# A nanobody against a putative phosphoribosyltransferase, mutation by mutation

The starting design was a 126-residue nanobody (VHH) set against a putative phosphoribosyltransferase from Actinomycetota, possibly just one domain of that protein. All structures and binding outcomes here are computational predictions, and none has been measured.

Target sequence: MNVRAVVSRGGRPDLAGDSLGSVVAPTLLIVGGRDQVVLELNQRAQAVIPGKCQLTVVPGATHLFEEPGTLEQVAKLACDWFIDHLCGPGPSG

Starting nanobody: QVQLVESGGGSVQAGGSLRLSCAASGNIGSLAAMGWFRQAPGKEREGVAALNVYIGSTYYADSVKGRFTVSLDNAKNTVYLQMNSLKPEDTALYYCAASRTVDNDLKEFFKNVKYWGQGTQVTVSA

A model of the two together, with the target as the first chain:
């Protein structure tokens, strides 16, 4: 089974190390605006991912996205990403 | 909400220089990319330059590469477009643009703009 789209919420993609160079699926990195350390780590991961990779910042969110409204924003971002990359004939690549 | 206000437009002879400014205000701490578009009379709006707010990387359209420089002053929340060696073809309305999203291919910024300025006119006479 081929992975066709990836979404990460407040994750540590940098921990995948050398495996990041193999990520070709369209990838969305969602990071909280108050989560500066994770933001920097996700920026570094984005730089080495060879596939399409978008980083999106959610204002006011920390690492766990417990602040009011932040998980709803994440859900919308993830839903839109999957629609764009799983439902289209390929122009979003 | 984010507001973008451009300034610095005007008229200059070919070969001259101008610097455009775009002051950002409001909830700006989550901006990930900023840049500039332009639209000449009768033409489609086109991307000119883009900047990744976090790492400072830049992208330029081929028509301006080597002549224009985009930069950011974080202390003033202001992005600049330094335009050198201006040509009559550079005559256009210039728009500041921003997004909370940045792609690893920075050219994609031009497809993902969320906030627009009002525009500032640049006129380059022969």
């Amino acid at each position: 089974m081929n992975v066709r789209a990836v979404v990460s919420r407040g994750g540590r993609p940098d921990l995948a190390g050398d495996s990041l160079g193999s990520v070709v699926a369209p990838t969305l990195l969602i990071v909280g605006g108050r989560d500066q350390v994770v933001l920097e780590l996700n920026q570094r991961a984005q730089a080495v991912i060879p596939g399409k990779c978008q980083l999106t910042v959610v204002p006011g969110a920390t690492h766990l996205f417990e602040e009011p409204g932040t998980l709803e924003q994440v859900a919308k971002l993830a839903c839109d990403w999957f629609i764009d990359h799983l439902c289209g004939p390929g122009p979003s690549g | 909400q984010v507001q973008l206000v451009e300034s610095g437009g005007g008229s200059v002879q070919a070969g001259g220089s101008l610097r455009l400014s775009c002051a950002a205000s409001g909830n700006i701490g989550s901006l990930a990319a900023m840049g500039w578009f332009r639209q000449a009379p009768g033409k489609e709006r086109e991307g000119v330059a883009a900047l990744n707010v976090y790492i400072g990387s830049t992208y330029y359209a081929d028509s301006v590469k080597g002549r224009f420089t985009v930069s950011l002053d974080n202390a003033k929340n202001t992005v600049y477009l330094q335009m050198n060696s201006l040509k009559p073809e550079d005559t256009a309305l210039y728009y500041c643009a921003a997004s909370r999203t940045v792609d690893n291919d920075l050219k994609e910024f031009f497809k993902n703009v969320k906030y627009w300025g009002q525009g500032t006119q640049v006129t380059v006479s022969a």

Residues are numbered sequentially along each chain, without an antibody numbering scheme.

The nanobody's CDR3 loop lay along the target strand running from Cys53 to Val57. Its Arg100, Val102 and Asn104 made backbone-to-backbone hydrogen bonds with target Val57, Leu55 and Cys53, respectively. Between them, Thr101 hydrogen-bonded to target Thr56, and Asp103 to target Gln54. Asp103 and Glu108 both formed salt bridges with target Lys52. From CDR1, Ser30 touched target Val57 and Pro59, while Tyr54 of CDR2 rested against target Leu39, Gln43 and Val57.

Each step mutated the working design, meaning the best nanobody so far, and was compared with it.

## 1. S30H

S30H in CDR1 reduced predicted binding. Histidine kept the serine's contacts with target Val57 and Pro59 and also reached target Gly33, while the nanobody's Tyr54 picked up target Leu55. The added contacts do not explain the decline, though a polar ring may be a poor match for this largely nonpolar patch. Ser30 stayed.

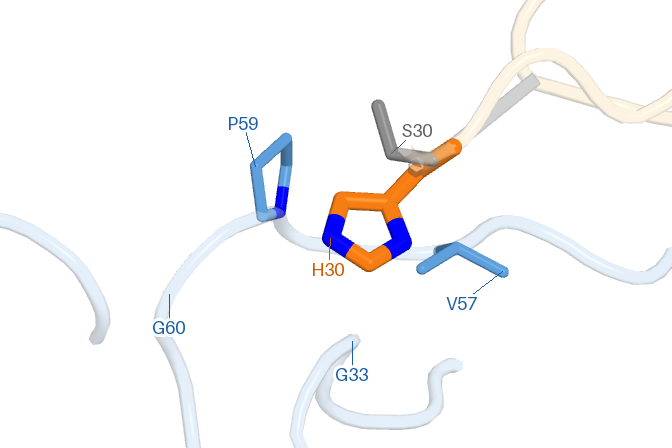
S30H near target Gly33, Val57, Pro59 and Gly60, with the old side chain gray, the new one orange and target residues blue. In every panel, a dashed line is a polar contact in that particular model; some don't hold up in repeat predictions, and the text doesn't count them.

## 2. V102L

With V102L in CDR3, predicted binding was essentially unchanged. Like valine, leucine hydrogen-bonded through its backbone to target Gln46 and Leu55. Those bonds need no particular side chain, which probably explains why a slightly larger aliphatic one made little difference. The working design kept valine.

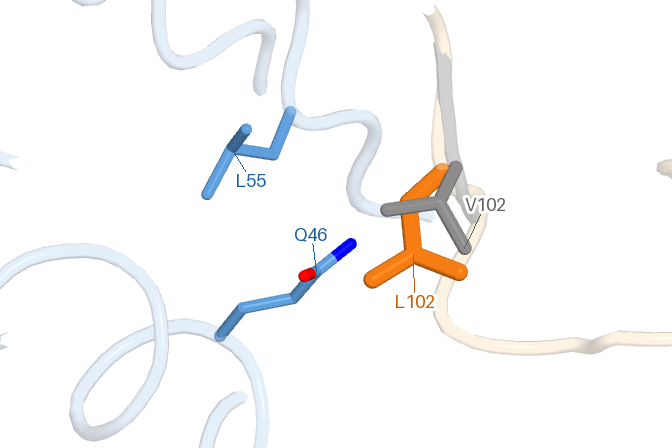
V102L beside target Gln46 and Leu55.

## 3. G29S and I55T

G29S in CDR1 and I55T in CDR2 together made the nanobody more likely to bind, by the model. Neither position touched the target consistently before or after, so direct contacts offer no explanation. Serine restricts a backbone more than glycine does, and threonine is more comfortable in water than isoleucine, but neither effect was isolated. Both mutations entered the working design.

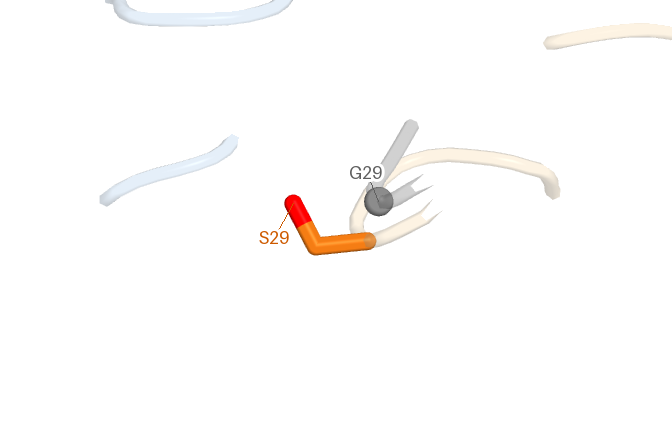
G29S, with no target residue close enough to be drawn.

## 4. R100T

R100T left predicted binding about the same. Threonine preserved the backbone hydrogen bond with target Val57 but lost the arginine's contact with target Pro59. Meanwhile, the nanobody's Tyr54 and Val102 settled against target Leu55. The long, positive side chain appeared dispensable, but replacing it brought no advantage, and Arg100 remained.

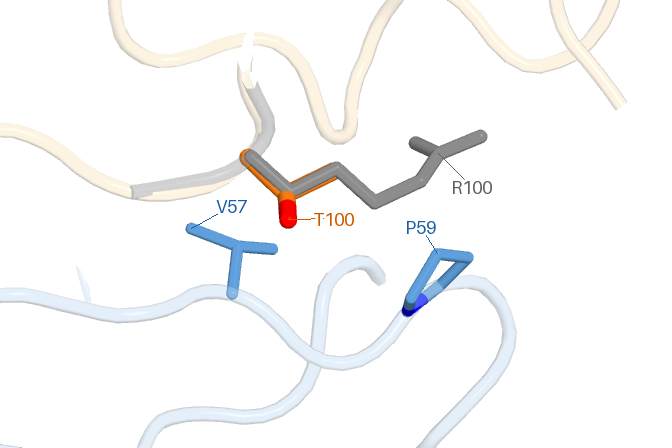
R100T alongside target Val57 and Pro59.

## 5. S30A and D103V

Pairing S30A with D103V sharply reduced predicted binding, and the model could no longer place the nanobody reliably. Alanine removed a hydroxyl near target Val57 and Pro59, while valine removed the carboxylate that had paired with target Lys52. The lost charge looks like the bigger disturbance, but this step could not separate the two. Both were discarded.

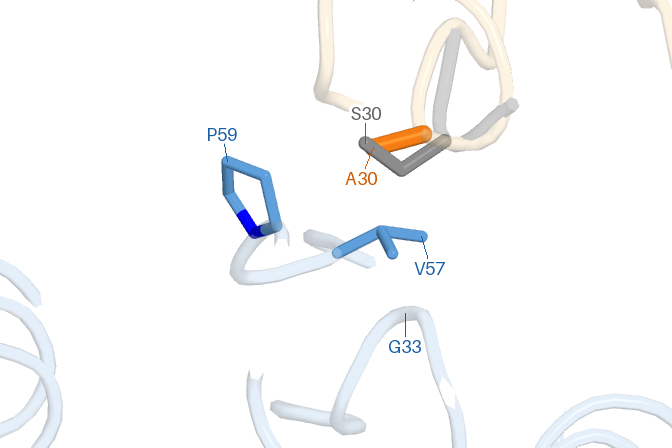
S30A overlaid on the earlier design's pose, near target Gly33, Val57 and Pro59.

## 6. E108S

The E108S variant was less likely to bind, by the model. This CDR3 glutamate had formed a salt bridge with target Lys52, whereas the short, neutral serine found no lasting partner. The charge pairing therefore seemed useful in this design, and Glu108 was retained.

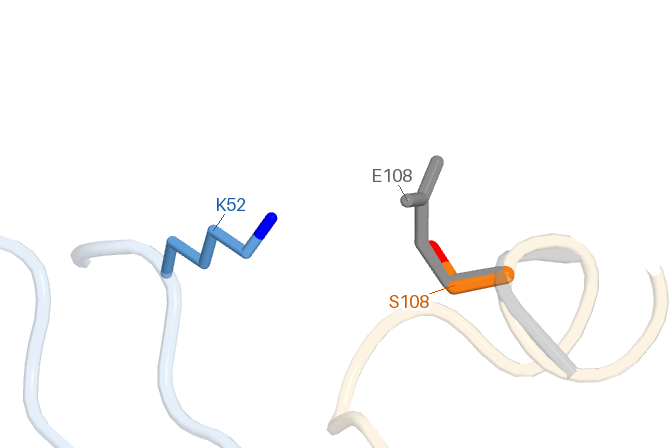
E108S and target Lys52.

## 7. D103E

D103E lowered predicted binding. Glutamate carries the same charge as aspartate on a side chain one carbon longer, yet it lay against target Gln54 instead of pairing with target Lys52. The nanobody's Glu108 lost its bridge to that lysine too. Negative charge alone was apparently not enough, and its placement mattered. Aspartate stayed.

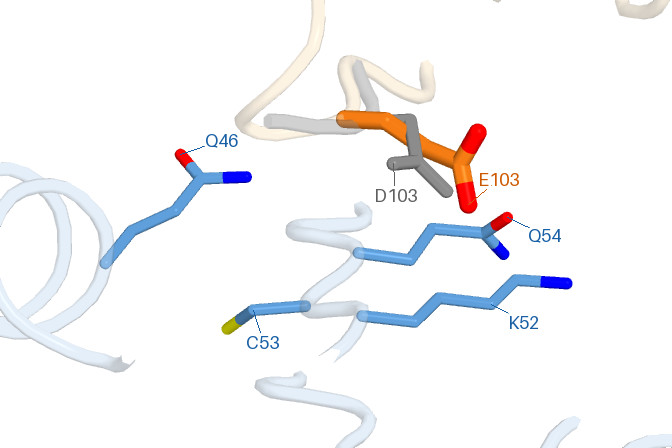
D103E among target Gln46, Lys52, Cys53 and Gln54.

## 8. R100D and D103G

Predicted binding fell when R100D was combined with D103G. Asp100 held the backbone bond with target Val57 but no longer reached Pro59. Gly103, lacking a side chain, gave up the salt bridge and only grazed target Gln46, Cys53 and Gln54. Moving the aspartate along the loop did not preserve its role, although either mutation could have contributed to the decline. Neither was kept.

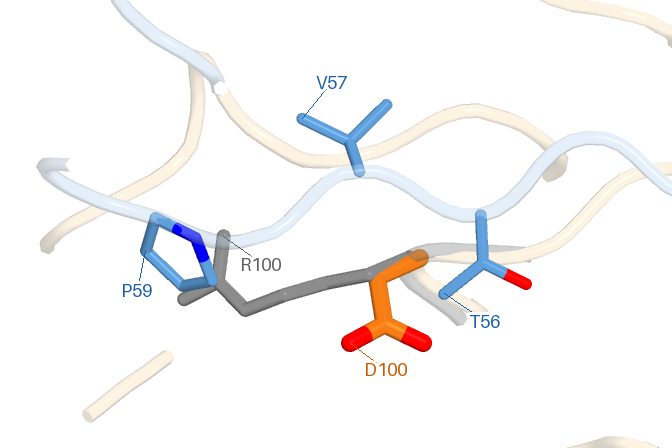
R100D next to target Thr56, Val57 and Pro59.

## 9. D103M

On its own, D103M made the nanobody far less likely to bind, by the model, and no dependable bound arrangement emerged. Methionine is long and uncharged, so it cannot replace the salt bridge to target Lys52. Since the glycine variant had at least stayed docked, putting a greasy side chain in this polar spot may have added to the cost. The mutation was rejected.

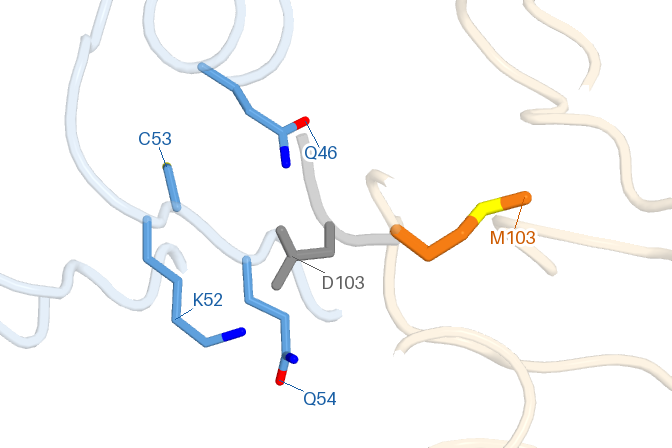
D103M laid onto the earlier design's pose, with target Gln46, Lys52, Cys53 and Gln54.

## 10. T101Y and D103W

T101Y with D103W greatly reduced predicted binding, leaving the nanobody's position uncertain. Thr101 had touched target Gln54 and hydrogen-bonded to Thr56, and Asp103 had paired with target Lys52. Large aromatic rings could plausibly crowd a loop lying so close to the target strand, but their separate effects are unknown. The working design took neither.

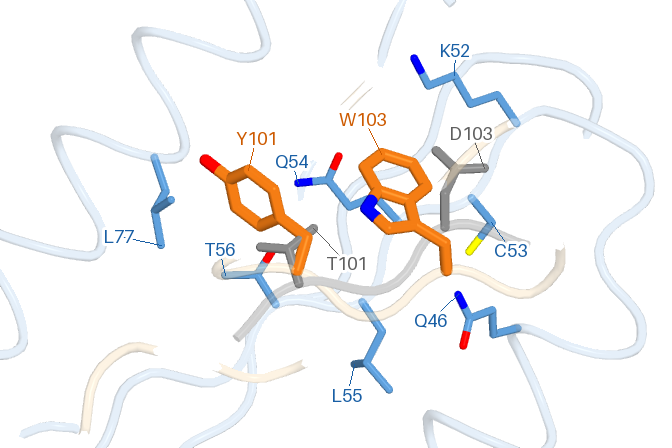
T101Y and D103W with target Gln46, Lys52, Cys53, Gln54, Leu55, Thr56 and Leu77.

## 11. S30R and D103S

The variant carrying S30R and D103S was much less likely to bind, by the model, and had no trustworthy docked structure. Arginine brought a long, charged side chain to the position beside target Val57 and Pro59. Serine kept position 103 small and polar but removed the charge facing target Lys52. Either could have been responsible, and both were dropped.

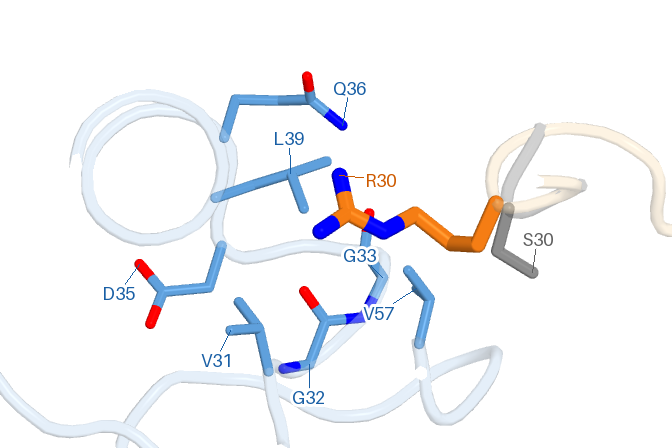
S30R superimposed on the earlier design's pose, near target Val31, Gly32, Gly33, Asp35, Gln36, Leu39 and Val57.

## 12. N104I

N104I caused a steep drop in predicted binding, with no reliable placement on the target. Asn104 had touched target Gln46 and Cys53 and, besides its backbone pairing, hydrogen-bonded to the backbone of target Ile49, Gly51 and Cys53. An asparagine amide can both donate and accept hydrogen bonds, which suits an exposed loop backbone. Isoleucine's side chain can do neither, the likely reason for the drop. Asn104 stayed.

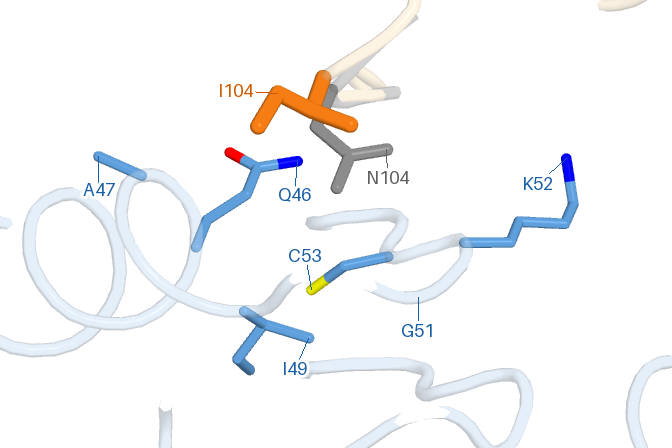
N104I placed on the earlier design's pose, among target Gln46, Ala47, Ile49, Gly51, Lys52 and Cys53.

## 13. S30L and N104Y

Together, S30L and N104Y reduced predicted binding. The nanobody shifted, with Tyr104 lying against target Gln46 and Ala47 and making none of the asparagine's hydrogen bonds. Leu30 touched target Pro59 but not Val57, and Ser29 also met that proline. The nanobody's Tyr54 traded target Leu39 and Gln43 for Leu55 and Thr56, and Arg100 lost its backbone bond with target Val57.

The new contacts apparently did not make up for the lost hydrogen bonds. Neither mutation could be blamed alone, and neither was carried forward.

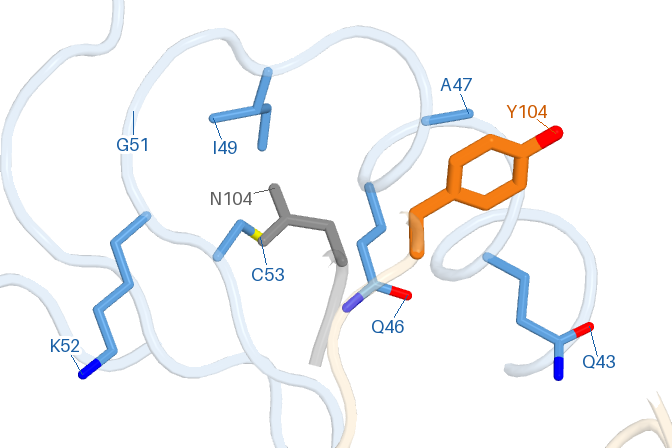
N104Y with target Gln43, Gln46, Ala47, Ile49, Gly51, Lys52 and Cys53.

## 14. R100T and D103T

Combining R100T with D103T left the nanobody far less likely to bind, by the model, and without a credible docking position. R100T alone had been neutral in step 4. That points to D103T, which removed the charge facing target Lys52, although an interaction between the mutations remains possible. The pair was set aside.

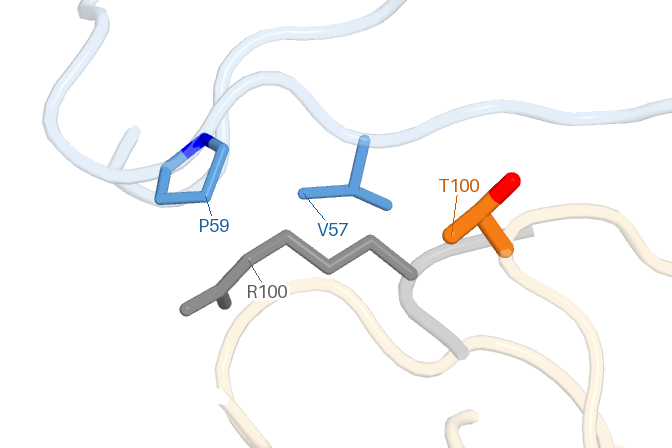
R100T with target Val57 and Pro59.

## 15. N104F

Predicted binding was severely reduced by N104F, and the model found no convincing complex. Phenylalanine has no side-chain groups to replace the hydrogen bonds to the backbone of target Ile49, Gly51 and Cys53. As with isoleucine and tyrosine, the result suggested that this site wants a compact amide. Asparagine was kept.

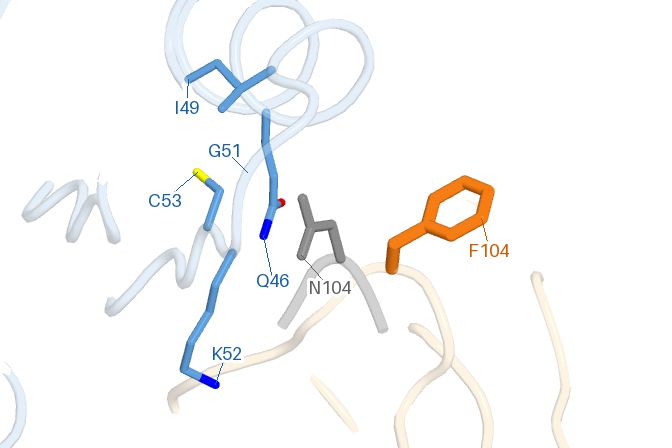
N104F overlaid on the earlier design's pose, beside target Gln46, Ile49, Gly51, Lys52 and Cys53.

## 16. V102H

V102H made binding less likely, by the model. The backbone hydrogen bonds to target Gln46 and Leu55 survived, and the only contact lost was between the nanobody's Ser30 and target Val57. That says little about the cause. Since leucine had been tolerated, the position may prefer an aliphatic side chain to a polar ring. Val102 remained.

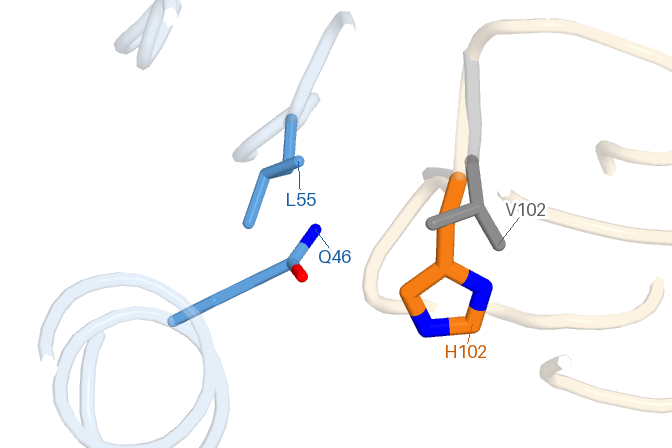
V102H near target Gln46 and Leu55.

## 17. A32L

With A32L in CDR1, predicted binding improved greatly. Alanine had made no consistent contact, whereas leucine reached target Leu39, Leu55 and Val57, a hydrophobic patch spanning the helix and strand. Burying these side chains together is the likely source of the gain.

The nanobody's Tyr54 moved from target Leu39 to Arg44, Asn104 lost its contact with target Gln46, and Glu108 lost its salt bridge to target Lys52. The new packing seemed to outweigh those losses, and Leu32 joined the working design.

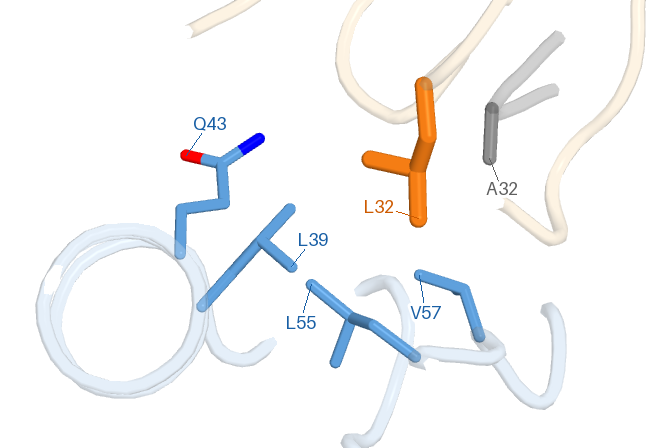
A32L with target Leu39, Gln43, Leu55 and Val57.

## 18. N27E and S30I

N27E and S30I, both in CDR1, improved predicted binding. Position 27 had no stable target contact as either residue. Ser30 had by then been touching only target Val57, and isoleucine covered both Val57 and Pro59. The nanobody's Arg100 also gained a further hydrogen bond to the backbone of target Val57. Isoleucine suits this nonpolar surface, but its contribution was not separated from the glutamate's. Both were kept.

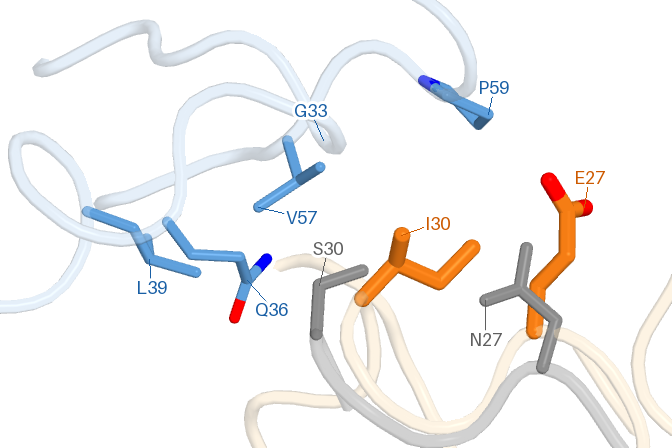
S30I and N27E with target Gly33, Gln36, Leu39, Val57 and Pro59.

## What this target wants from a binder

The best design overall carried N27E, G29S, S30I, A32L and I55T. By the model, it was far more likely to bind than the start, and its interface was predicted with confidence.

Final nanobody: QVQLVESGGGSVQAGGSLRLSCAASGEISILLAMGWFRQAPGKEREGVAALNVYTGSTYYADSVKGRFTVSLDNAKNTVYLQMNSLKPEDTALYYCAASRTVDNDLKEFFKNVKYWGQGTQVTVSA

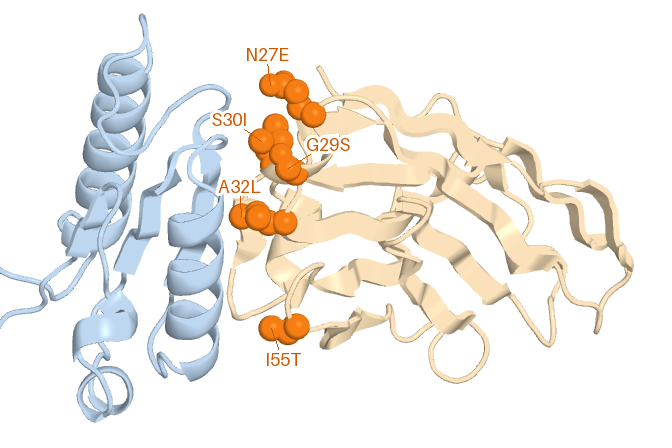
The whole final complex, with the target pale blue, the nanobody pale orange and side chains that differ from the start as orange spheres.

The predictions favor a CDR3 whose backbone pairs with the target strand at Cys53, Leu55 and Val57. Nanobody position 100 accepted arginine or threonine, and position 102 accepted valine or leucine. Thr101 supplied a hydrogen bond to target Thr56, though it was never changed alone.

Nanobody Asp103 and Asn104 appeared the most demanding, since every variant replacing either fared worse. Position 104 favors a small amide that can bond to the target backbone at Ile49, Gly51 and Cys53. Position 103 favors a short acidic side chain near target Lys52 and Gln54. In the final model it bonded to Gln54 and no salt bridge to Lys52 remained, so charge pairing is probably only part of its role. Glu108 likewise seemed helpful earlier but ended outside the interface.

Beside this polar anchor, the predictions favor aliphatic side chains in CDR1, above all Leu32 against target Leu39, Leu55 and Val57, with Ile30 plausibly extending the cover to Pro59. Around them, the nanobody's Tyr54 lay along the target helix at Glu40, Gln43 and Arg44, and the Ser29 backbone hydrogen-bonded to target Gln36.

The predictions argue against hydrophobic or aromatic replacements at nanobody positions 103 and 104, against lengthening Asp103 even to glutamate, and against histidine at 30 or 102.